Interviewer: The target is a TfoX N-terminal domain-containing protein from Alphaproteobacteria: MAYDKGLAQIMRDDLCDVIGISVKKLFGGLAFMYAGHMVCGIHKDGAMFRVGKDQEAEAKAIEGAGDMMFTGRKMGGLIDVTDEAFVDDNRRALCMGMALLHAQSLPPKS

The starting antibody Fv is: VH: QVQLVQSGAEVKKPGASVKVSCKAFGYIDRLSLIHWVRQAPGQGLEWVGWIVLLTGITNYAQKFQGRVTMTRDTSISTAYMELSRLRSDDTAVYYCARASLHKQGSDIWGQGTMVTVSS VL: DIQMTQSPSSVSASVGDRVTIACRASESINNFLNWYQQRPGKAPQLLIYAADYLQSGVPSRFSGSGSGTDFTLTINSLQPEDFATYYCQQHVMLIPTFGGGTKLEIK

Structure prediction before any mutation:
């Protein structure tokens, strides 16, 4: 596995009491799913959150949060978070809250 | 223990506005939603809207869009609901209720605020 | 909006009886359903979330079941304190709607 297992454990711990979370292997890392939608994940370059287009600007205002790039392309509605930002409980909680709100606002797929 | 305490009963005339407060005592998770739910005398529960305490993001029931404004003051752990252009059929008990984004059930309720709209 | 239909609108039963209350959604809501109890003059209280998870402190005589469109709340051994009105509530897309309520009267 090419992802940081310590960061993954922090993410698991944050989500352990959320009803309906599942974990899938994606993109050489882990993705946490809610009702068929990705919420957040850990990839080889750190943590990512799906906050949605409407929250993207607010999420990127958090120190250490920025555009998520995949194959050199910006992934709309997704942010990457530096390891320093992710281990900060306050900044991680903001990102997680935005991601959970986004996922729960979508029509369920499963 | 978390407790929600609401402002006192209000009597208003048609066309006026009312602002109800909901103060959290004890620890409240910043990821909480504060829902506002009303109940007219002898009637069922009706959702008005919610606000995210952390971000201030709101969502209002379509029926109240344009007449309701929800705000919060994180420094005093207080949410507010303001309803404008009051009508007699807005007479109800207004509740605030906390739900976390973790389970989506409203597990903590305020005591309710009676708003009476009469001419 | 997703409409929630509760039945019956009222029921009378004796202490010790088993009571079931039904809730039907106008479209699939998966398990995004809560049940609340409201005693006269009091705020509602959460009984069940995610269709069948018992809220902390709720007696085990309460249970929920169902998924999709059809849901049931069951009280297996009715107690005098169970005199109340019961509401189901869906929360798909974080846009909740309530059923019309079921008033439970104890004979």
């Amino acid at each position: 596995m090419a992802y940081d297992k310590g960061l993954a454990q922090i993410m698991r711990d944050d989500l352990c009491d959320v009803i309906g979370i599942s974990v899938k292997k994606l993109f050489g890392g882990l993705a946490f799913m809610y009702a068929g939608h990705m919420v957040c994940g850990i990839h080889k370059d750190g943590a990512m959150f799906r906050v949605g287009k409407d929250q993207e600007a607010e999420a990127k205002a958090i120190e250490g949060a920025g555009d998520m790039m995949f194959t050199g392309r910006k992934m709309g509605g997704l942010i990457d978070v530096t390891d320093e930002a992710f281990v900060d409980d306050n900044r991680r909680a903001l990102c997680m809250g935005m991601a959970l709100l986004h996922a729960q606002s979508l029509p369920p797929k499963s | 223990q978390v407790q929600l305490v609401q402002s006192g009963a209000e009597v208003k005339k048609p066309g006026a506005s009312v602002k109800v407060s909901c103060k959290a005592f004890g620890y409240i998770d910043r990821l909480s939603l504060i829902h506002w739910v009303r109940q007219a005398p002898g009637q069922g529960l009706e959702w008005v809207g919610w606000i995210v305490l952390l971000t201030g993001i709101t969502n209002y029931a379509q029926k109240f869009q344009g007449r309701v404004t929800m705000t919060r003051d994180t420094s005093i752990s207080t949410a507010y609901m303001e309803l404008s252009r009051l009508r007699s059929d807005d007479t109800a008990v207004y509740y605030c209720a906390r739900a976390s984004l973790h389970k989506q059930g409203s597990d903590i309720w305020g005591q309710g605020t009676m708003v009476t709209v009469s001419s | 909006d997703i409409q929630m239909t509760q039945s019956p609108s009222s029921v009378s039963a004796s202490v010790g009886d088993r009571v079931t209350i039904a809730c039907r959604a106008s479209e699939s809501i998966n398990n995004f359903l809560n049940w609340y109890q409201q005693r006269p003059g009091k705020a509602p209280q959460l009984l069940i979330y995610a269709a069948d998870y018992l809220q902390s402190g709720v007696p085990s005589r309460f249970s929920g079941s169902g998924s999709g469109t059809d849901f049931t709340l069951t009280i297996n051994s009715l107690q005098p304190e169970d005199f109340a009105t019961y509401y189901c509530q869906q929360h798909v897309m974080l846009i909740p709607t309530f059923g019309g309520g079921t008033k439970l009267e104890i004979k």

Designer: All structures and binding changes here are computed predictions, not observations.

Interviewer: Numbering sequentially along each chain, take heavy-chain H:p.His102Phe with light-chain L:p.Leu94Gly. The histidine touches target Asp17 and Val18 and shares a backbone hydrogen bond with Ile19; the leucine touches target Gln104. Is binding predicted to drop?

Designer: Yes, it is, so the start remains the parent sequence. Phenylalanine meets target Val18, Met96 and Leu100 but loses the Ile19 bond, and H:Leu101 leaves target Leu100. Glycine trades packing for a backbone bond to target Gln104. The lost leucine packing may matter, but neither swap is isolated.

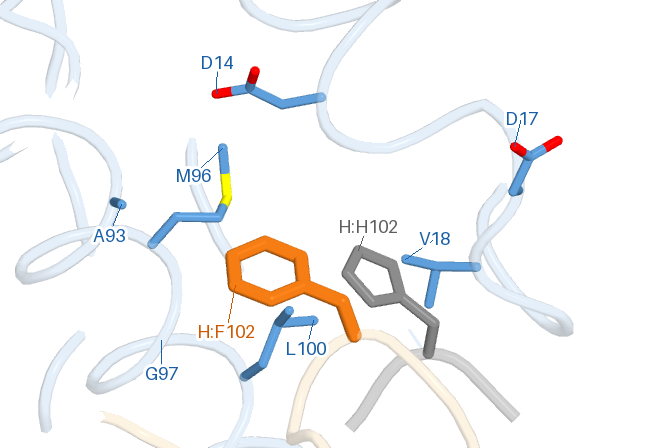
H:p.His102Phe, old side chain gray and new orange, with target residues including Val18, Met96 and Leu100 in blue. Here and below, any dashes link polar atoms that lie close in one sampled model; the description keeps to bonds found in a majority of the models.

Interviewer: In CDR-H1, H:Arg30 hydrogen-bonds to target Asn90 and H:Leu31 rests on target Gly97. Does H:p.Arg30Lys with H:p.Leu31Asp retain less affinity?

Designer: No, predicted affinity is about the same, and the parent stays. Lysine grazes target Leu94, while aspartate keeps the Gly97 contact. H:Leu101 loses target Gly97, but H:Gln104 gains a bond to the target's Ile19 backbone, perhaps compensating.

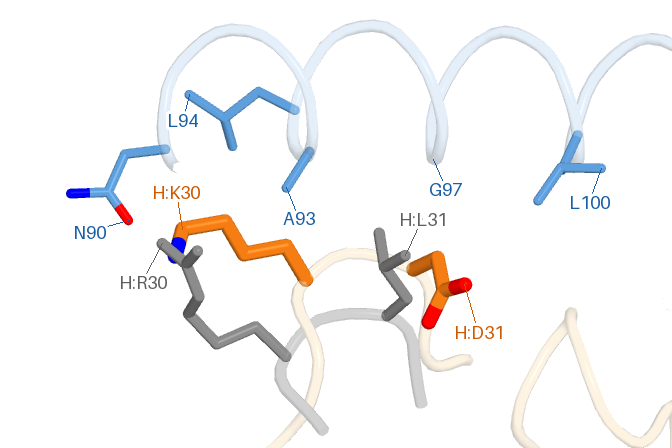
H:p.Arg30Lys and H:p.Leu31Asp with target Asn90, Leu94 and Gly97.

Interviewer: L:Phe32 lies against target Tyr34 and Pro108. Is L:p.Phe32Leu, paired with H:p.His102Phe, likely to hurt?

Designer: No, the modelled interaction stays about level, and neither is kept. H:Phe102 shifts contacts as before, and the smaller leucine only brushes target Tyr34. The contacts don't explain this tolerance, but it casts suspicion on the earlier glycine.

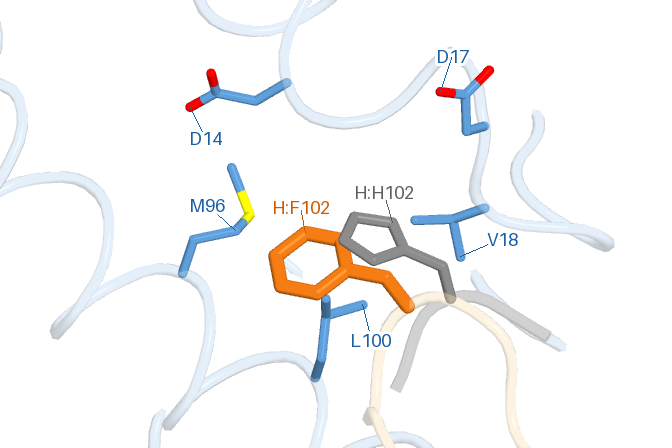
H:p.His102Phe with target Asp17, Val18, Met96 and Leu100.

Interviewer: H:Ile57 touches target Gln55 and Leu101, and L:Met93 touches target Ser105 and Pro107. Does H:p.Ile57Lys with L:p.Met93Arg make a weaker or stronger partner?

Designer: Weaker, by prediction. Lysine scarcely reaches target Asp54, and arginine keeps only target Pro107. Both replace nonpolar packing with a charged group, so either could be responsible.

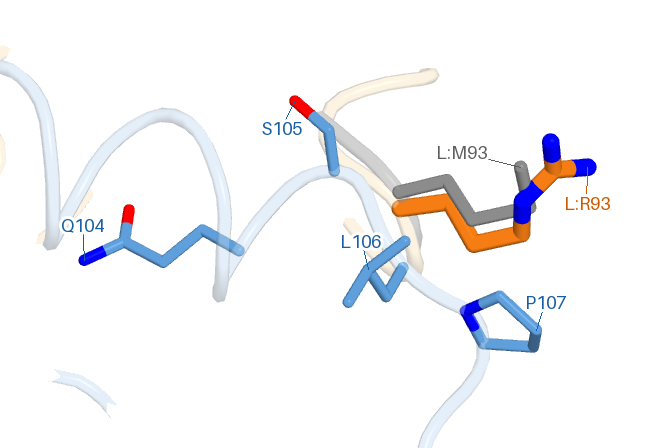
L:p.Met93Arg with target Ser105, Leu106 and Pro107.

Interviewer: Back at the parent's histidine by target Asp17 and methionine by target Ser105, is binding gained or reduced with H:p.His102Arg plus L:p.Met93Trp?

Designer: Greatly reduced, in the model. Arginine keeps the Val18 and Ile19 contacts and forms a salt bridge with target Asp17 and a bond to the Asp14 backbone. Tryptophan holds only target Pro107. Elsewhere, H:Arg30 gains target Ala93 and H:Leu101 loses target Gly97. The added polar contacts apparently cannot offset what this pair costs.

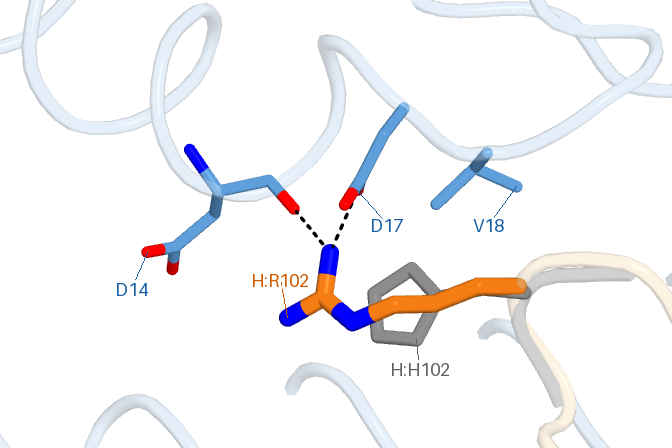
H:p.His102Arg with target Asp14, Asp17 and Val18.

Interviewer: Assume L:p.Met93Tyr alone replaces that CDR-L3 methionine. Is binding predicted to drop?

Designer: Yes, it's predicted to drop sharply. Tyrosine meets target Leu106 and Pro107 but loses Ser105. A rigid ring probably cannot settle where flexible methionine does.

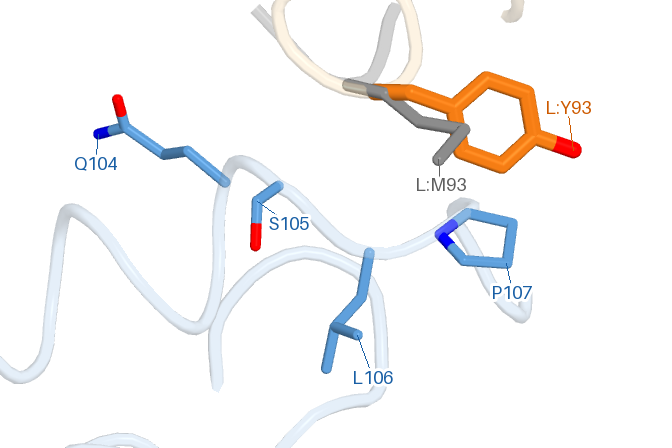
L:p.Met93Tyr with target Gln104 through Pro107.

Interviewer: At the same site, does L:p.Met93Trp alone retain less affinity than the parent sequence?

Designer: Yes, far less is predicted, so methionine stays. Tryptophan also exchanges target Ser105 for Leu106, and could by itself account for the earlier pair's large loss. Every replacement here loses Ser105, suggesting that a slender, nonpolar chain fits this spot.

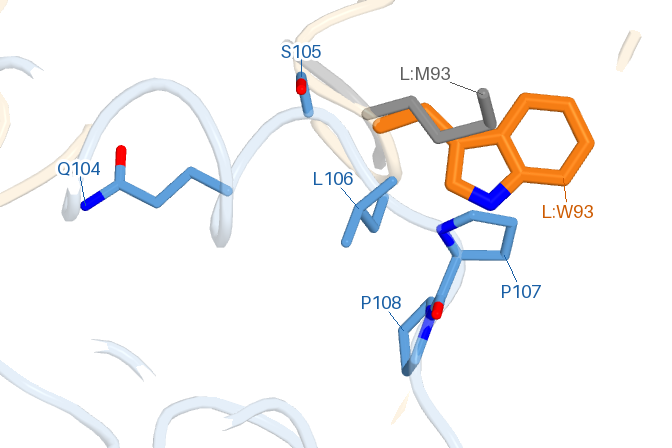
L:p.Met93Trp with target Gln104 through Pro108.

Interviewer: In CDR-H2, H:Leu53 has no steady target contact, while H:Ile57 touches target Gln55 and Leu101. Is H:p.Leu53Pro with H:p.Ile57Arg likely to hurt?

Designer: No, it's predicted to help, and both join the parent sequence. Arginine lies against target Gln55, and L:Leu94 picks up target Leu101. Proline may stiffen the loop, or arginine may suit this polar patch; their effects can't be separated.

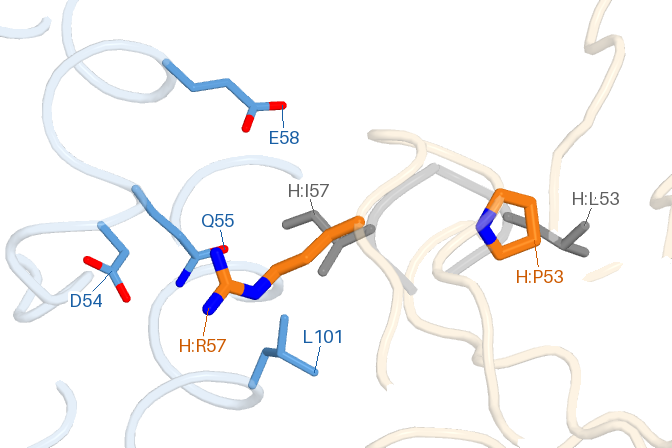
H:p.Leu53Pro and H:p.Ile57Arg with target Asp54, Gln55, Glu58 and Leu101.

Interviewer: H:Gly105 in CDR-H3 makes no lasting target contact. Is the H:p.Gly105Ala design a weaker or stronger partner?

Designer: Stronger, the model says, so it's carried forward. Alanine makes no steady contact either, but neighboring H:Gln104 trades its hydrogen bond with target Gln104 for bonds to target Tyr34 and the Ile19 backbone. H:Arg57 also reaches target Leu101. Being less flexible than glycine, alanine may steady the loop in a useful shape.

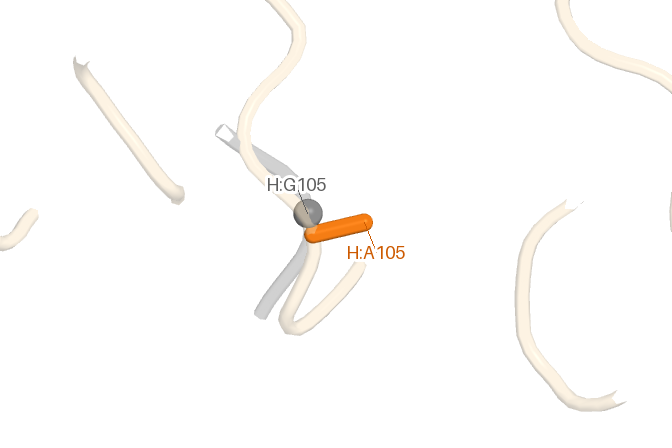
H:p.Gly105Ala, with no target residue near enough to draw.

Interviewer: L:Asp52 in CDR-L2 also lacks a steady contact. Is binding gained or reduced with L:p.Asp52Ser?

Designer: Neither; predicted binding hardly moves, and aspartate stays. Serine likewise sits clear of the target, so the charge here probably matters little.

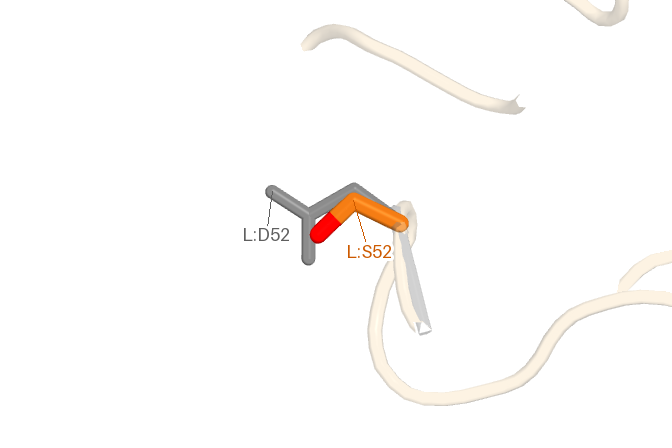
L:p.Asp52Ser, with no target residue within drawing range.

Interviewer: H:Gln104 now bonds to target Ile19 and Tyr34 and rests against target Tyr34 and Gln104. Assume H:p.Gln104Lys is introduced. Is binding predicted to drop?

Designer: Yes, it's predicted to fall, so glutamine stays. Lysine preserves the packing and the Ile19 bond but loses the bond to Tyr34. Glutamine's neutral amide, able to both donate and accept hydrogen bonds, likely suits that hydroxyl better.

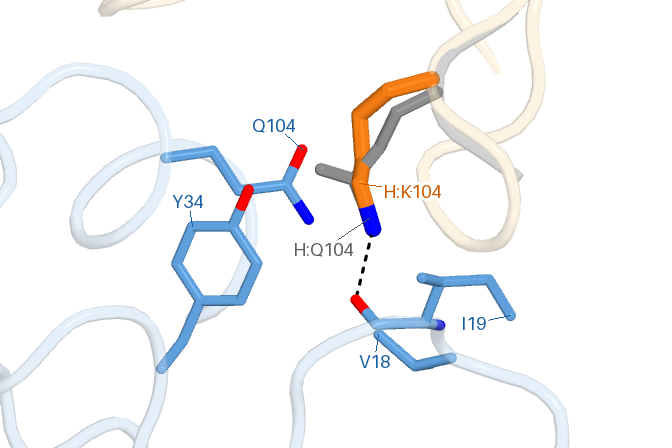
H:p.Gln104Lys with target Val18, Ile19, Tyr34 and Gln104.

Interviewer: H:Leu54 sits against target Leu94. Does H:p.Leu54Ile retain less affinity?

Designer: No, computed affinity is about the same, and the parent is unchanged. Isoleucine, similar in size and just as nonpolar, makes the same contact.

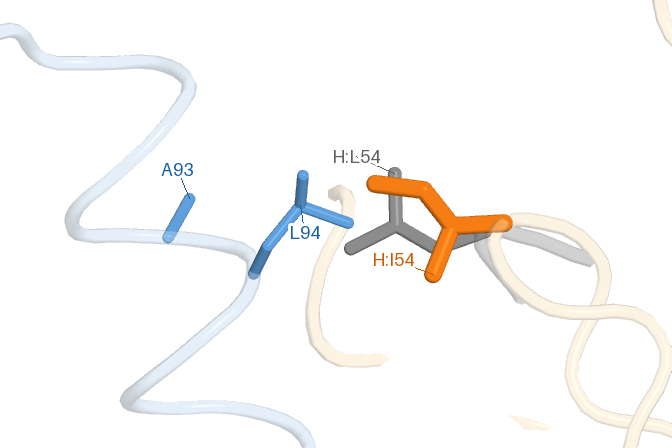
H:p.Leu54Ile with target Ala93 and Leu94.

Interviewer: Given H:Arg30's hydrogen bond to target Asn90, is H:p.Arg30Phe likely to hurt?

Designer: No, the interaction is expected to stay about level, and the swap isn't kept. The ring lies on target Asn90 and Ala93, while H:Arg57 and L:Leu94 lose target Leu101. As with lysine here, the hydrogen bond seems dispensable.

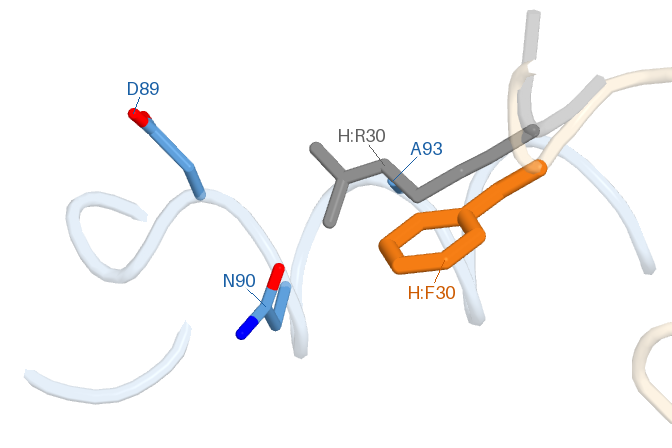
H:p.Arg30Phe with target Asp89, Asn90 and Ala93.

Interviewer: H:Val52 touches target Leu101, and H:Leu54 touches target Leu94. Does H:p.Val52Phe with H:p.Leu54Asp make a weaker or stronger partner?

Designer: Stronger, by prediction, and both enter the parent sequence. Phenylalanine spans target Gly97 and Leu101, while aspartate only skims Ala93 and Leu94. H:Arg30 gains target Ala93 and H:Thr55 gains target Met98, though L:Leu94 loses target Leu101. The ring plausibly fills the space that glycine leaves on the target helix, but neither swap is tested alone.

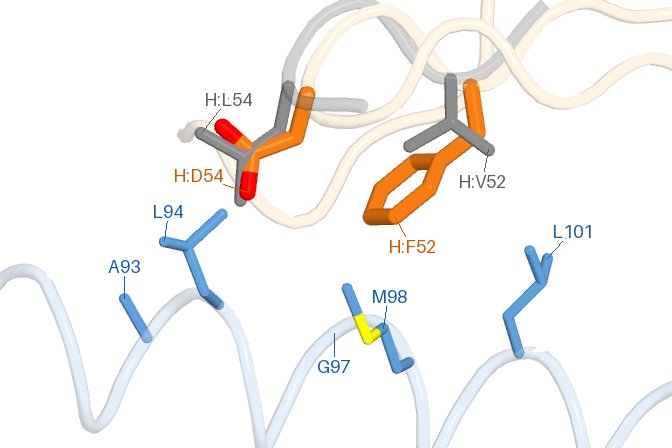
H:p.Val52Phe and H:p.Leu54Asp with target Leu94, Gly97, Met98 and Leu101.

Interviewer: Framework residue L:Tyr49 touches target Ile19. Is binding gained or reduced with L:p.Tyr49Ile?

Designer: Neither; modelled binding is about unchanged, and tyrosine stays. Isoleucine also covers Ile19, so nonpolar contact may be enough.

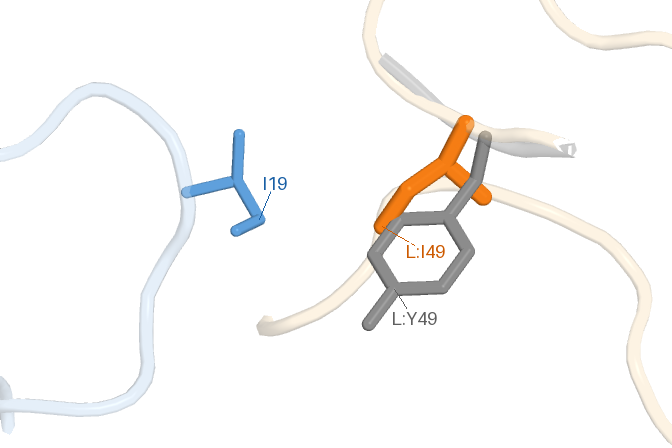
L:p.Tyr49Ile with target Ile19.

Interviewer: Which design comes out best overall?

Designer: The one carrying H:p.Val52Phe, H:p.Leu53Pro, H:p.Leu54Asp, H:p.Ile57Arg and H:p.Gly105Ala. It is predicted to bind far better than the start, with a confidently modelled interface: VH: QVQLVQSGAEVKKPGASVKVSCKAFGYIDRLSLIHWVRQAPGQGLEWVGWIFPDTGRTNYAQKFQGRVTMTRDTSISTAYMELSRLRSDDTAVYYCARASLHKQASDIWGQGTMVTVSS VL: DIQMTQSPSSVSASVGDRVTIACRASESINNFLNWYQQRPGKAPQLLIYAADYLQSGVPSRFSGSGSGTDFTLTINSLQPEDFATYYCQQHVMLIPTFGGGTKLEIK

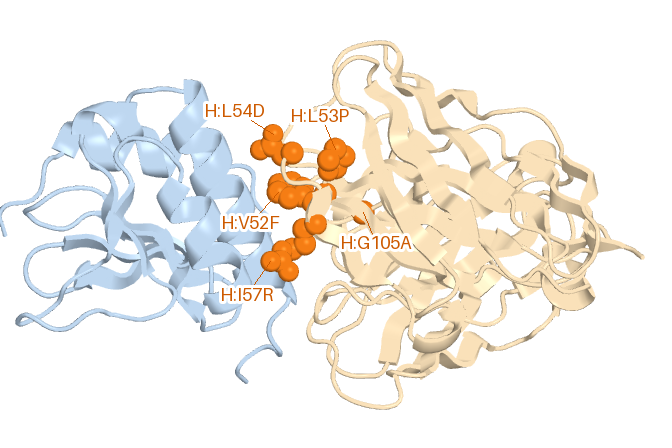
The whole final complex, with the target pale blue, the binder pale orange and side chains that differ from the start as orange spheres.

Interviewer: What does this target want from a binder?

Designer: The predictions favor aromatic cover on the target helix bearing Gly97 and Leu101, from H:Trp50 and H:Phe52, with H:Thr55 on target Met98 and H:Arg57 reaching target Asp54 and Gln55. The CDR-H2 gains come as pairs: H:Phe52 with H:Asp54, and H:Pro53 with H:Arg57.

In CDR-H3, they favor an amide at H:Gln104 bridging target Ile19 and Tyr34, with H:Ala105 beside it. H:Leu101 supplies nonpolar contact with target Leu100, and H:His102 lies along target Asp17 to Ile19. On the light chain, they favor flexible L:Met93 against target Ser105 and Pro107, and probably leucine at L:94.

H:30 and L:49 appear tolerant. Above all, avoid large aromatic rings at L:93, and also lysine at H:104. Don't count on an added salt bridge to make up for a poor fit elsewhere.